# Mutating a minibinder against ZnuC

The target is the bacterial zinc import ATP-binding protein ZnuC.

Target sequence: MDDFLIRLEKVTIGYNGKGLIGPLELSIKRNQFWGIVGPNGGGKTTLLKTILGLIPPVRGEVRYGESGSLVFGYVPQSGNFDRLFPLSVAEFVAMGRYCRIPVGVGIERRDWEVVIRYLKKTGILHLRNRPFRSISGGERQRALVARALSGEPDVLILDEPTASVDVRGEAEIMGLLEEIRESRAITVLIVTHFLHTIARFADHVVFIDKDRGAFLTGKKEEVLTDSVLGDVFGLDAIIKSRV

Starting binder: MISELSREEFKILFFKILYEAYFLLSNGGKDVKNFILKYDEKIRELVEPAIIAAKQLVKIEKKKR

Structure prediction before any mutation:
Amino acid sequence: MDDFLIRLEKVTIGYNGKGLIGPLELSIKRNQFWGIVGPNGGGKTTLLKTILGLIPPVRGEVRYGESGSLVFGYVPQSGNFDRLFPLSVAEFVAMGRYCRIPVGVGIERRDWEVVIRYLKKTGILHLRNRPFRSISGGERQRALVARALSGEPDVLILDEPTASVDVRGEAEIMGLLEEIRESRAITVLIVTHFLHTIARFADHVVFIDKDRGAFLTGKKEEVLTDSVLGDVFGLDAIIKSRV
Amino acid sequence: MISELSREEFKILFFKILYEAYFLLSNGGKDVKNFILKYDEKIRELVEPAIIAAKQLVKIEKKKR
Repeated sequence: MDDFLIRLEKVTIGYNGKGLIGPLELSIKRNQFWGIVGPNGGGKTTLLKTILGLIPPVRGEVRYGESGSLVFGYVPQSGNFDRLFPLSVAEFVAMGRYCRIPVGVGIERRDWEVVIRYLKKTGILHLRNRPFRSISGGERQRALVARALSGEPDVLILDEPTASVDVRGEAEIMGLLEEIRESRAITVLIVTHFLHTIARFADHVVFIDKDRGAFLTGKKEEVLTDSVLGDVFGLDAIIKSRV
Repeated sequence: MISELSREEFKILFFKILYEAYFLLSNGGKDVKNFILKYDEKIRELVEPAIIAAKQLVKIEKKKR
């Protein structure tokens, strides 16, 4: 019995029919924590969006091997959100609930209870009635994490989730990641340039670099060779990884 | 454009996109790329969460069968 959650079979990722890198093989199982590393522009975001089904593969197949539903939570790479969402912070986070609300049914009290729970867990409950446009970039990033979690996902996909947060916000997000890892209830894919996040949380790693045609997957120790560490994190990372 | 919508106009737009994606996917439609490309690049951050939610809703409805 194959227990994979997500499988890429001979996948070429890309945009508008133009392949960036492939063929790729990848198998992700329940309760795994995957780090995705590589240079900026190396294919990391395209890979995440291909897994999410937002970008079709140029070639090959993405399979979701479960008899049940697969709920994704998605934290996109930070962008300019200050003009898009004329919503309160609570309403923004509530967008994550609509994967759980049948067609024709409105958002209910139990959905708001989940929203409040994740506003609290991300440290922004006090902002719930503020316009989303009025909060800081770090506070917006925490709201994105809360939105992704409010859907109560099977798979949480995070694209640089701490890039726009202050030290306190980073600590809160890292605390959430620790809780998720310890619970083993959610499969996680995270793109980050912070080696300490990969070292602390990841079981498995993907290294992807379209310009070199490189795609390496496996257990963290097998993928994060000195060469990969130097390419992605610089010489300091090689020195620190030996300590 | 979207930055000038009222709260209620935004909700109407979000639910329109959500349910259009749901019906596309429910009826065997596979053209998520062209669905996304219909929208200005500036609103894709609204469209993407709608599509993710729609994909899940379709799977939930199929599981009930």

Every structure and effect on binding described here comes from computation, not experiment.

## Mutant 1

Is the binder's Leu5Phe + Gln56Tyr mutant predicted to match, exceed or fall short of the incumbent, the best design so far (here the starting binder)?

It falls short. On helix 3, Tyr56 keeps glutamine's contacts with target Val71 and Cys99 and adds Ser69 and Leu70, while loop residue 5 remains peripheral. The ring may be too bulky here, though the contacts reveal no clear fault.

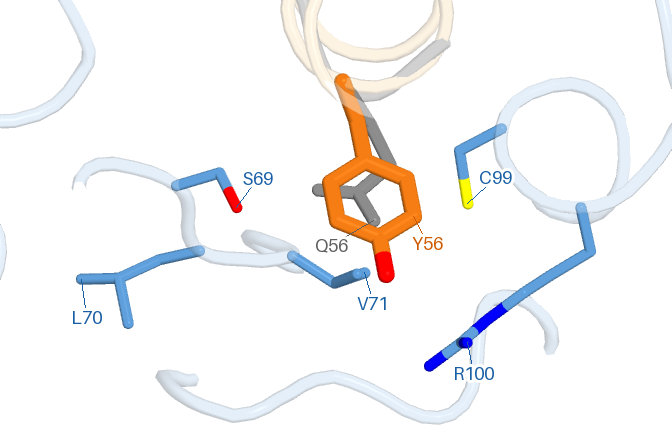
Gln56Tyr near target Ser69, Leu70, Val71 and Cys99, with the old side chain gray, the new orange and target residues blue. In every panel, a dashed line is a polar contact in that particular model; the description keeps to bonds found in a majority of the models.

## Mutant 2

Is Phe10Met + Lys33Asn + Glu45Asp likely to strengthen binding?

No, it probably weakens it greatly. On helix 1, Met10 retains target Pro86 and Leu87 but loses Phe85, suggesting that an aromatic ring suits this hydrophobic loop. Asn33 and Asp45 also shed packing, so the blame may be shared.

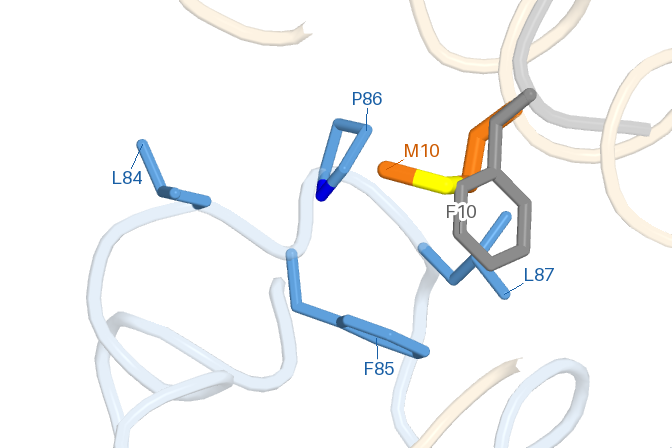
Phe10Met beside target Phe85, Pro86 and Leu87.

## Mutant 3

If Lys11Arg + Glu48Tyr were the only difference from the incumbent, would predicted binding stay the same?

No, it would decrease. Arg11 preserves the salt bridge to target Glu91. Tyr48 still rests on target Leu54 but trades a salt bridge with Lys49 for a hydrogen bond, a possible cost.

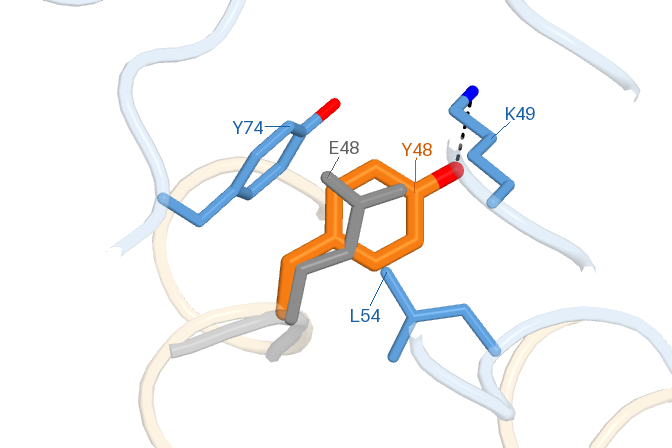
Glu48Tyr with target Lys49 and Leu54.

## Mutant 4

Is Leu57Tyr + Lys63Asn a weaker or stronger predicted partner for the target?

Weaker, it appears. Both helix 3 positions previously only grazed the target. Tyr57 now lies against target Ile101, Pro102 and Val103, and Asn63 hydrogen-bonds to the Ser67 backbone. These added contacts leave the decline unexplained.

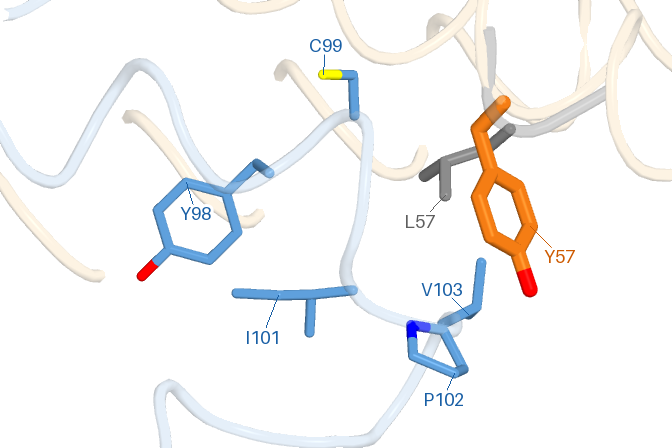
Leu57Tyr beside target Ile101, Pro102 and Val103.

## Mutant 5

Does Phe15Lys + Ile60Lys raise, lower or preserve modelled binding?

It preserves it, and the incumbent stays. Lys15 lies against target Tyr98 as phenylalanine did, its long aliphatic stem perhaps substituting for the ring. Position 60 makes only glancing contact either way.

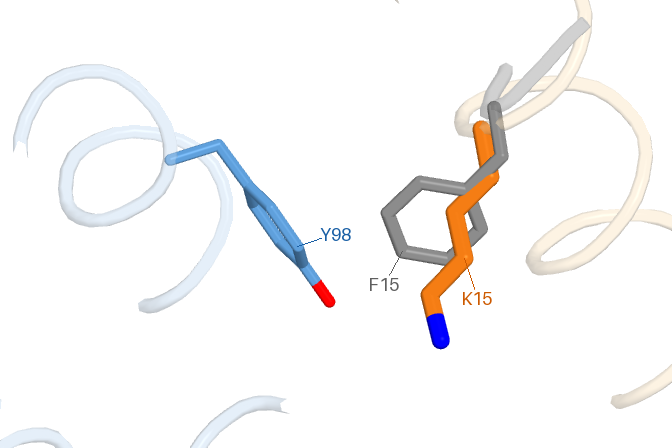
Phe15Lys against target Tyr98.

## Mutant 6

Should Lys59Asn + Lys63Arg retain, exceed or fall short of the incumbent's predicted binding?

It exceeds it and becomes the incumbent. Both lysines merely brushed the target. Asn59 now packs against target Ser69, while Arg63 hydrogen-bonds to that serine's side chain and backbone and forms a salt bridge with Asp154. Together they plausibly secure the end of helix 3.

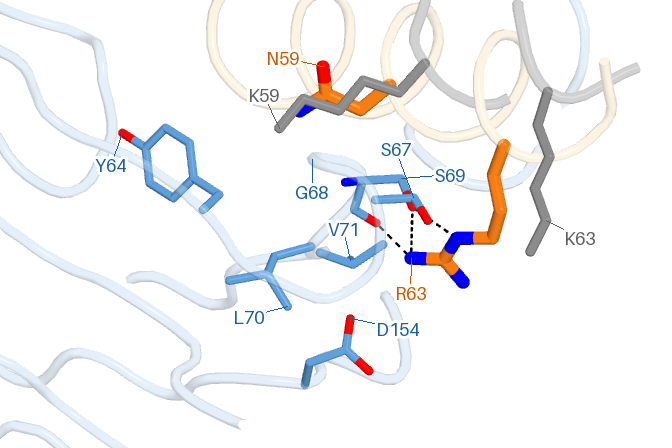
Lys63Arg and Lys59Asn near target Ser69 and Asp154.

## Mutant 7

Is Tyr22Phe + Glu45Lys likely to improve binding?

No, it is probably neutral and is not kept. Phe22 still meets target Val103, so the hydroxyl seems dispensable. Position 45 stays against target Phe81 despite its reversed charge.

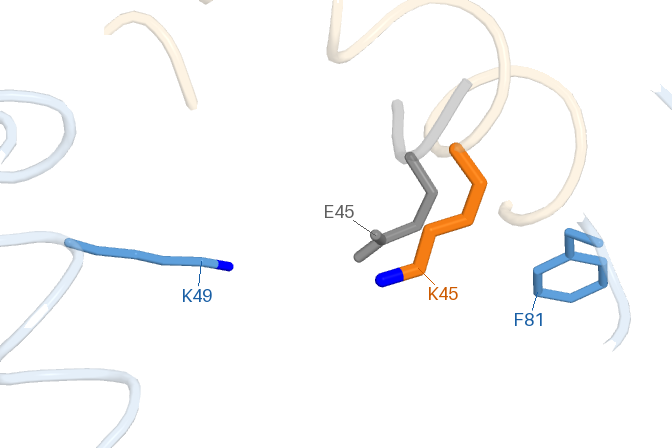
Glu45Lys near target Lys49 and Phe81.

## Mutant 8

With Pro49Leu + Leu57Lys as the only difference, would computed binding remain the same?

No, it would increase, and both mutations carry forward. Leu49 keeps proline's contacts with target Met95 and Arg147 and may favor the helix. Lys57 retains target Cys99, reaches Val103 and hydrogen-bonds to the Ile101 backbone, which leucine's side chain cannot do. Either could explain the gain.

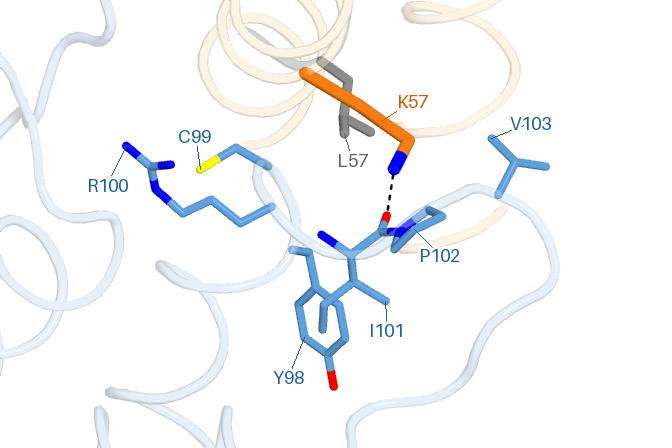
Leu57Lys beside target Cys99, Ile101 and Val103.

## Mutant 9

Is Lys33Gln + Ile43Glu + Lys62Arg expected to be a weaker or stronger partner?

Apparently neither, so the incumbent stands. On helix 2, Gln33 exchanges a hydrogen bond to target Asn16 for packing on Pro56. Positions 43 and 62 have little contact before or after.

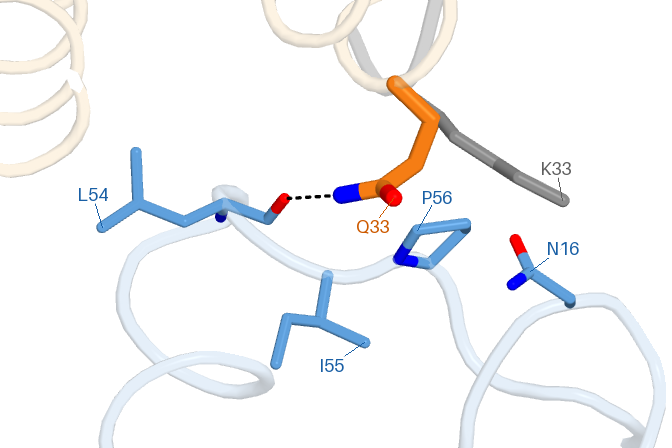
Lys33Gln near target Asn16 and Pro56.

## Mutant 10

Does Ser3Tyr + Phe10Lys + Lys57Val raise, lower or preserve predicted binding?

It lowers it sharply. Lys10 gains a hydrogen bond to the backbone of target Leu84 but loses Leu87 and Met95, bringing charge to a hydrophobic patch. The short Val57 gives up target Val103 and the bond to Ile101. Both losses are plausible causes, while Tyr3 hardly reaches the target.

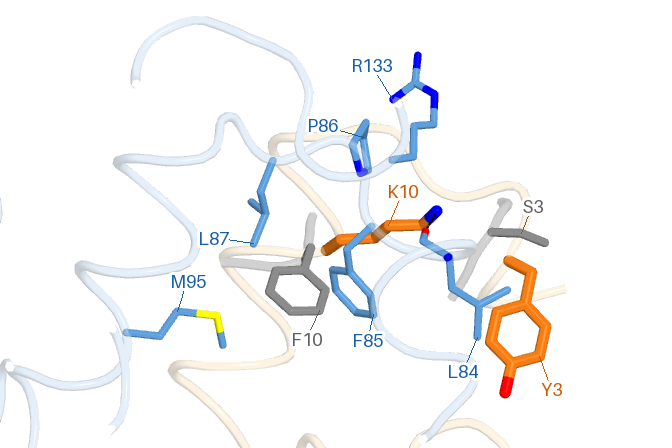
Phe10Lys and Ser3Tyr near target Leu84, Phe85, Pro86, Leu87 and Met95.

## Mutant 11

Does Tyr22Arg + Glu48Gln match, exceed or fall short of the incumbent in modelled binding?

It falls far short. Uncharged Gln48 keeps target Leu54 but loses the Lys49 salt bridge. Arg22 still touches target Val103, yet puts a charged group where a ring met this hydrophobic residue. Their separate costs are unknown.

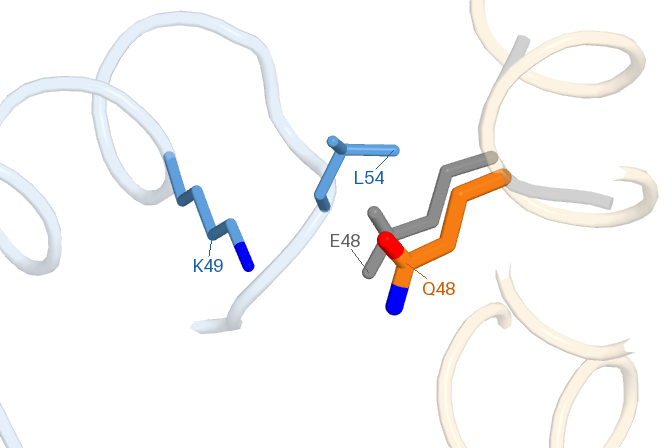
Glu48Gln with target Lys49 and Leu54.

## Mutant 12

Is Lys11Tyr + Ala53Phe + Gln56Asn likely to strengthen binding?

Yes, likely, and it becomes the incumbent. Where alanine scarcely reached target Cys99, Phe53 packs onto Met95 and Gly96, perhaps filling spare room. Tyr11 exchanges the salt bridge to target Glu91 for packing on Leu87. Asn56 preserves glutamine's contacts, including a hydrogen bond to the target's Phe72 backbone.

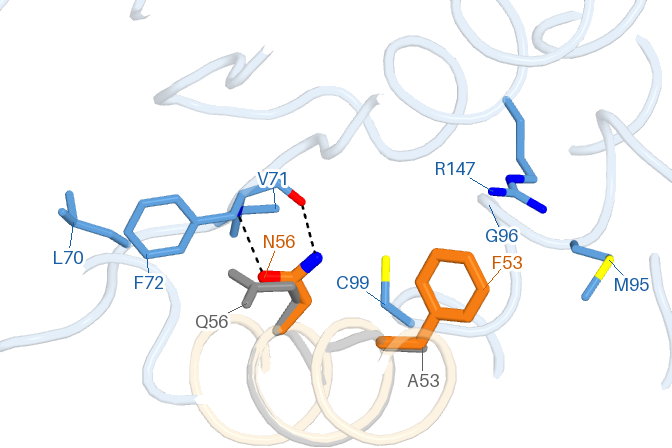
Gln56Asn and Ala53Phe near target Val71, Phe72, Met95, Gly96 and Cys99.

## Mutant 13

If only Glu48Tyr + Phe53Leu + Arg63Gln were changed, would predicted binding hold steady?

Yes, roughly, and the incumbent stays. Tyr48 and Gln63 lose the salt bridges to target Lys49 and Asp154, so neither bridge seems essential here. Gln63 keeps the bond to the target's Ser69 backbone and removes a positive charge near Arg100, which may compensate. Leu53 packs on target Gly96 and Cys99.

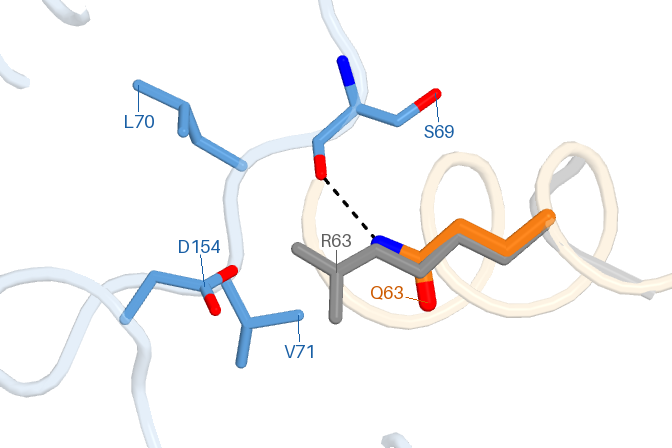
Arg63Gln near target Ser69 and Asp154.

## Mutant 14

Is Ile2Val + Glu4Lys + Glu45Tyr a weaker or stronger partner in the model?

Apparently neither, and it is set aside. Glu45 has no lasting contact in the incumbent, whereas Tyr45 touches target Pro76, Phe81, Leu84 and Phe85 and hydrogen-bonds to Arg147. Val2 loosens its hold on target Leu84, possibly offsetting this, and position 4 stays clear.

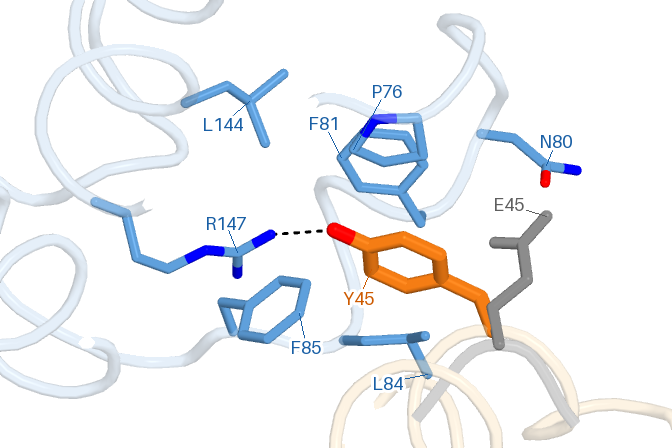
Glu45Tyr among target Pro76, Phe81, Leu84, Phe85 and Arg147.

## Mutant 15

Does Tyr11Arg + Asn56Thr raise, lower or preserve computed binding?

It lowers it. Arg11 loses target Leu87 without regaining the Glu91 salt bridge. Thr56 keeps target Val71 and Cys99 but loses both packing and the hydrogen bond to Phe72, perhaps because it is too short.

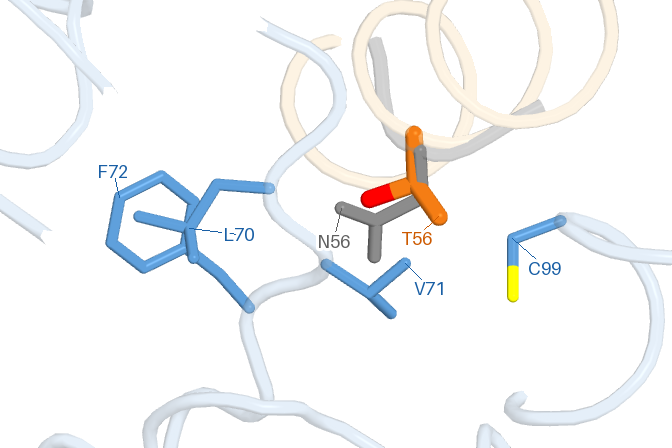
Asn56Thr beside target Val71, Phe72 and Cys99.

## Mutant 16

Is Ile2Trp + Glu45Thr predicted to retain, exceed or fall short of the incumbent's binding?

It retains it, and the incumbent stays. Trp2 rests on target Leu84 as isoleucine did, and Thr45 picks up Pro76 and Phe81. Extra bulk and contact here bring no evident benefit.

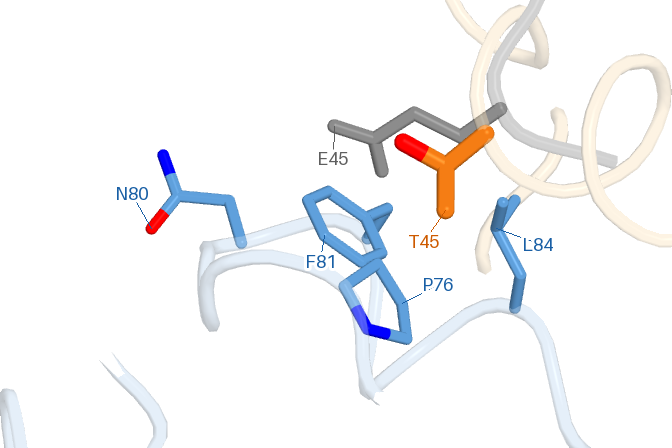
Glu45Thr near target Pro76 and Phe81.

## The final design

Mutant 12 is the best overall, with a confidently modelled interface and predicted binding far above the start. It carries Lys11Tyr + Pro49Leu + Ala53Phe + Gln56Asn + Leu57Lys + Lys59Asn + Lys63Arg.

Final sequence: MISELSREEFYILFFKILYEAYFLLSNGGKDVKNFILKYDEKIRELVELAIIFAKNKVNIEKRKR

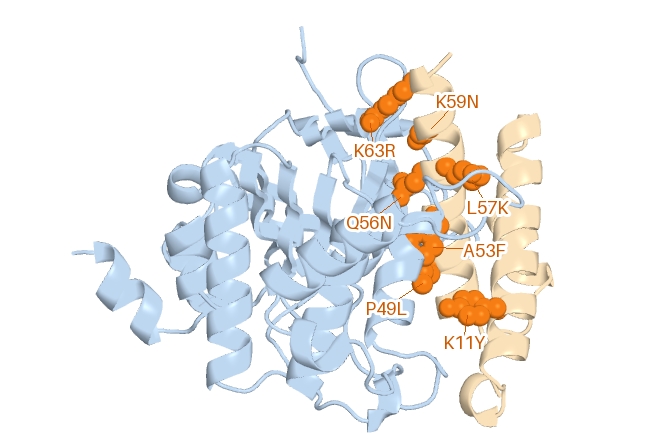
The final complex, with the target pale blue, the binder pale orange and side chains that differ from the start as orange spheres.

## What the target wants

Every mutation was tested alongside others, so these preferences are inferences.

On binder helix 1, the predictions favor aromatic rings: Phe10 on the target's Phe85–Leu87 loop, Tyr11 on Leu87, and tyrosine or phenylalanine at 22 on Val103.

On helix 3, they favor hydrophobic residues at 49 and 53, near target Met95, followed by polar side chains that reach the target's backbone: asparagine or glutamine at 56 for Phe72, Lys57 for Ile101, Asn59 for Leu70, and arginine or glutamine at 63 for Ser69. Glu48, opposite target Lys49, is worth keeping, though one mutant tolerates its loss.

The predictions argue against methionine or lysine at 10, arginine at 11 or 22, tyrosine or threonine at 56, and tyrosine or valine at 57. Binder positions 2 and 45 accept varied side chains, and added contacts alone do not ensure better predicted binding.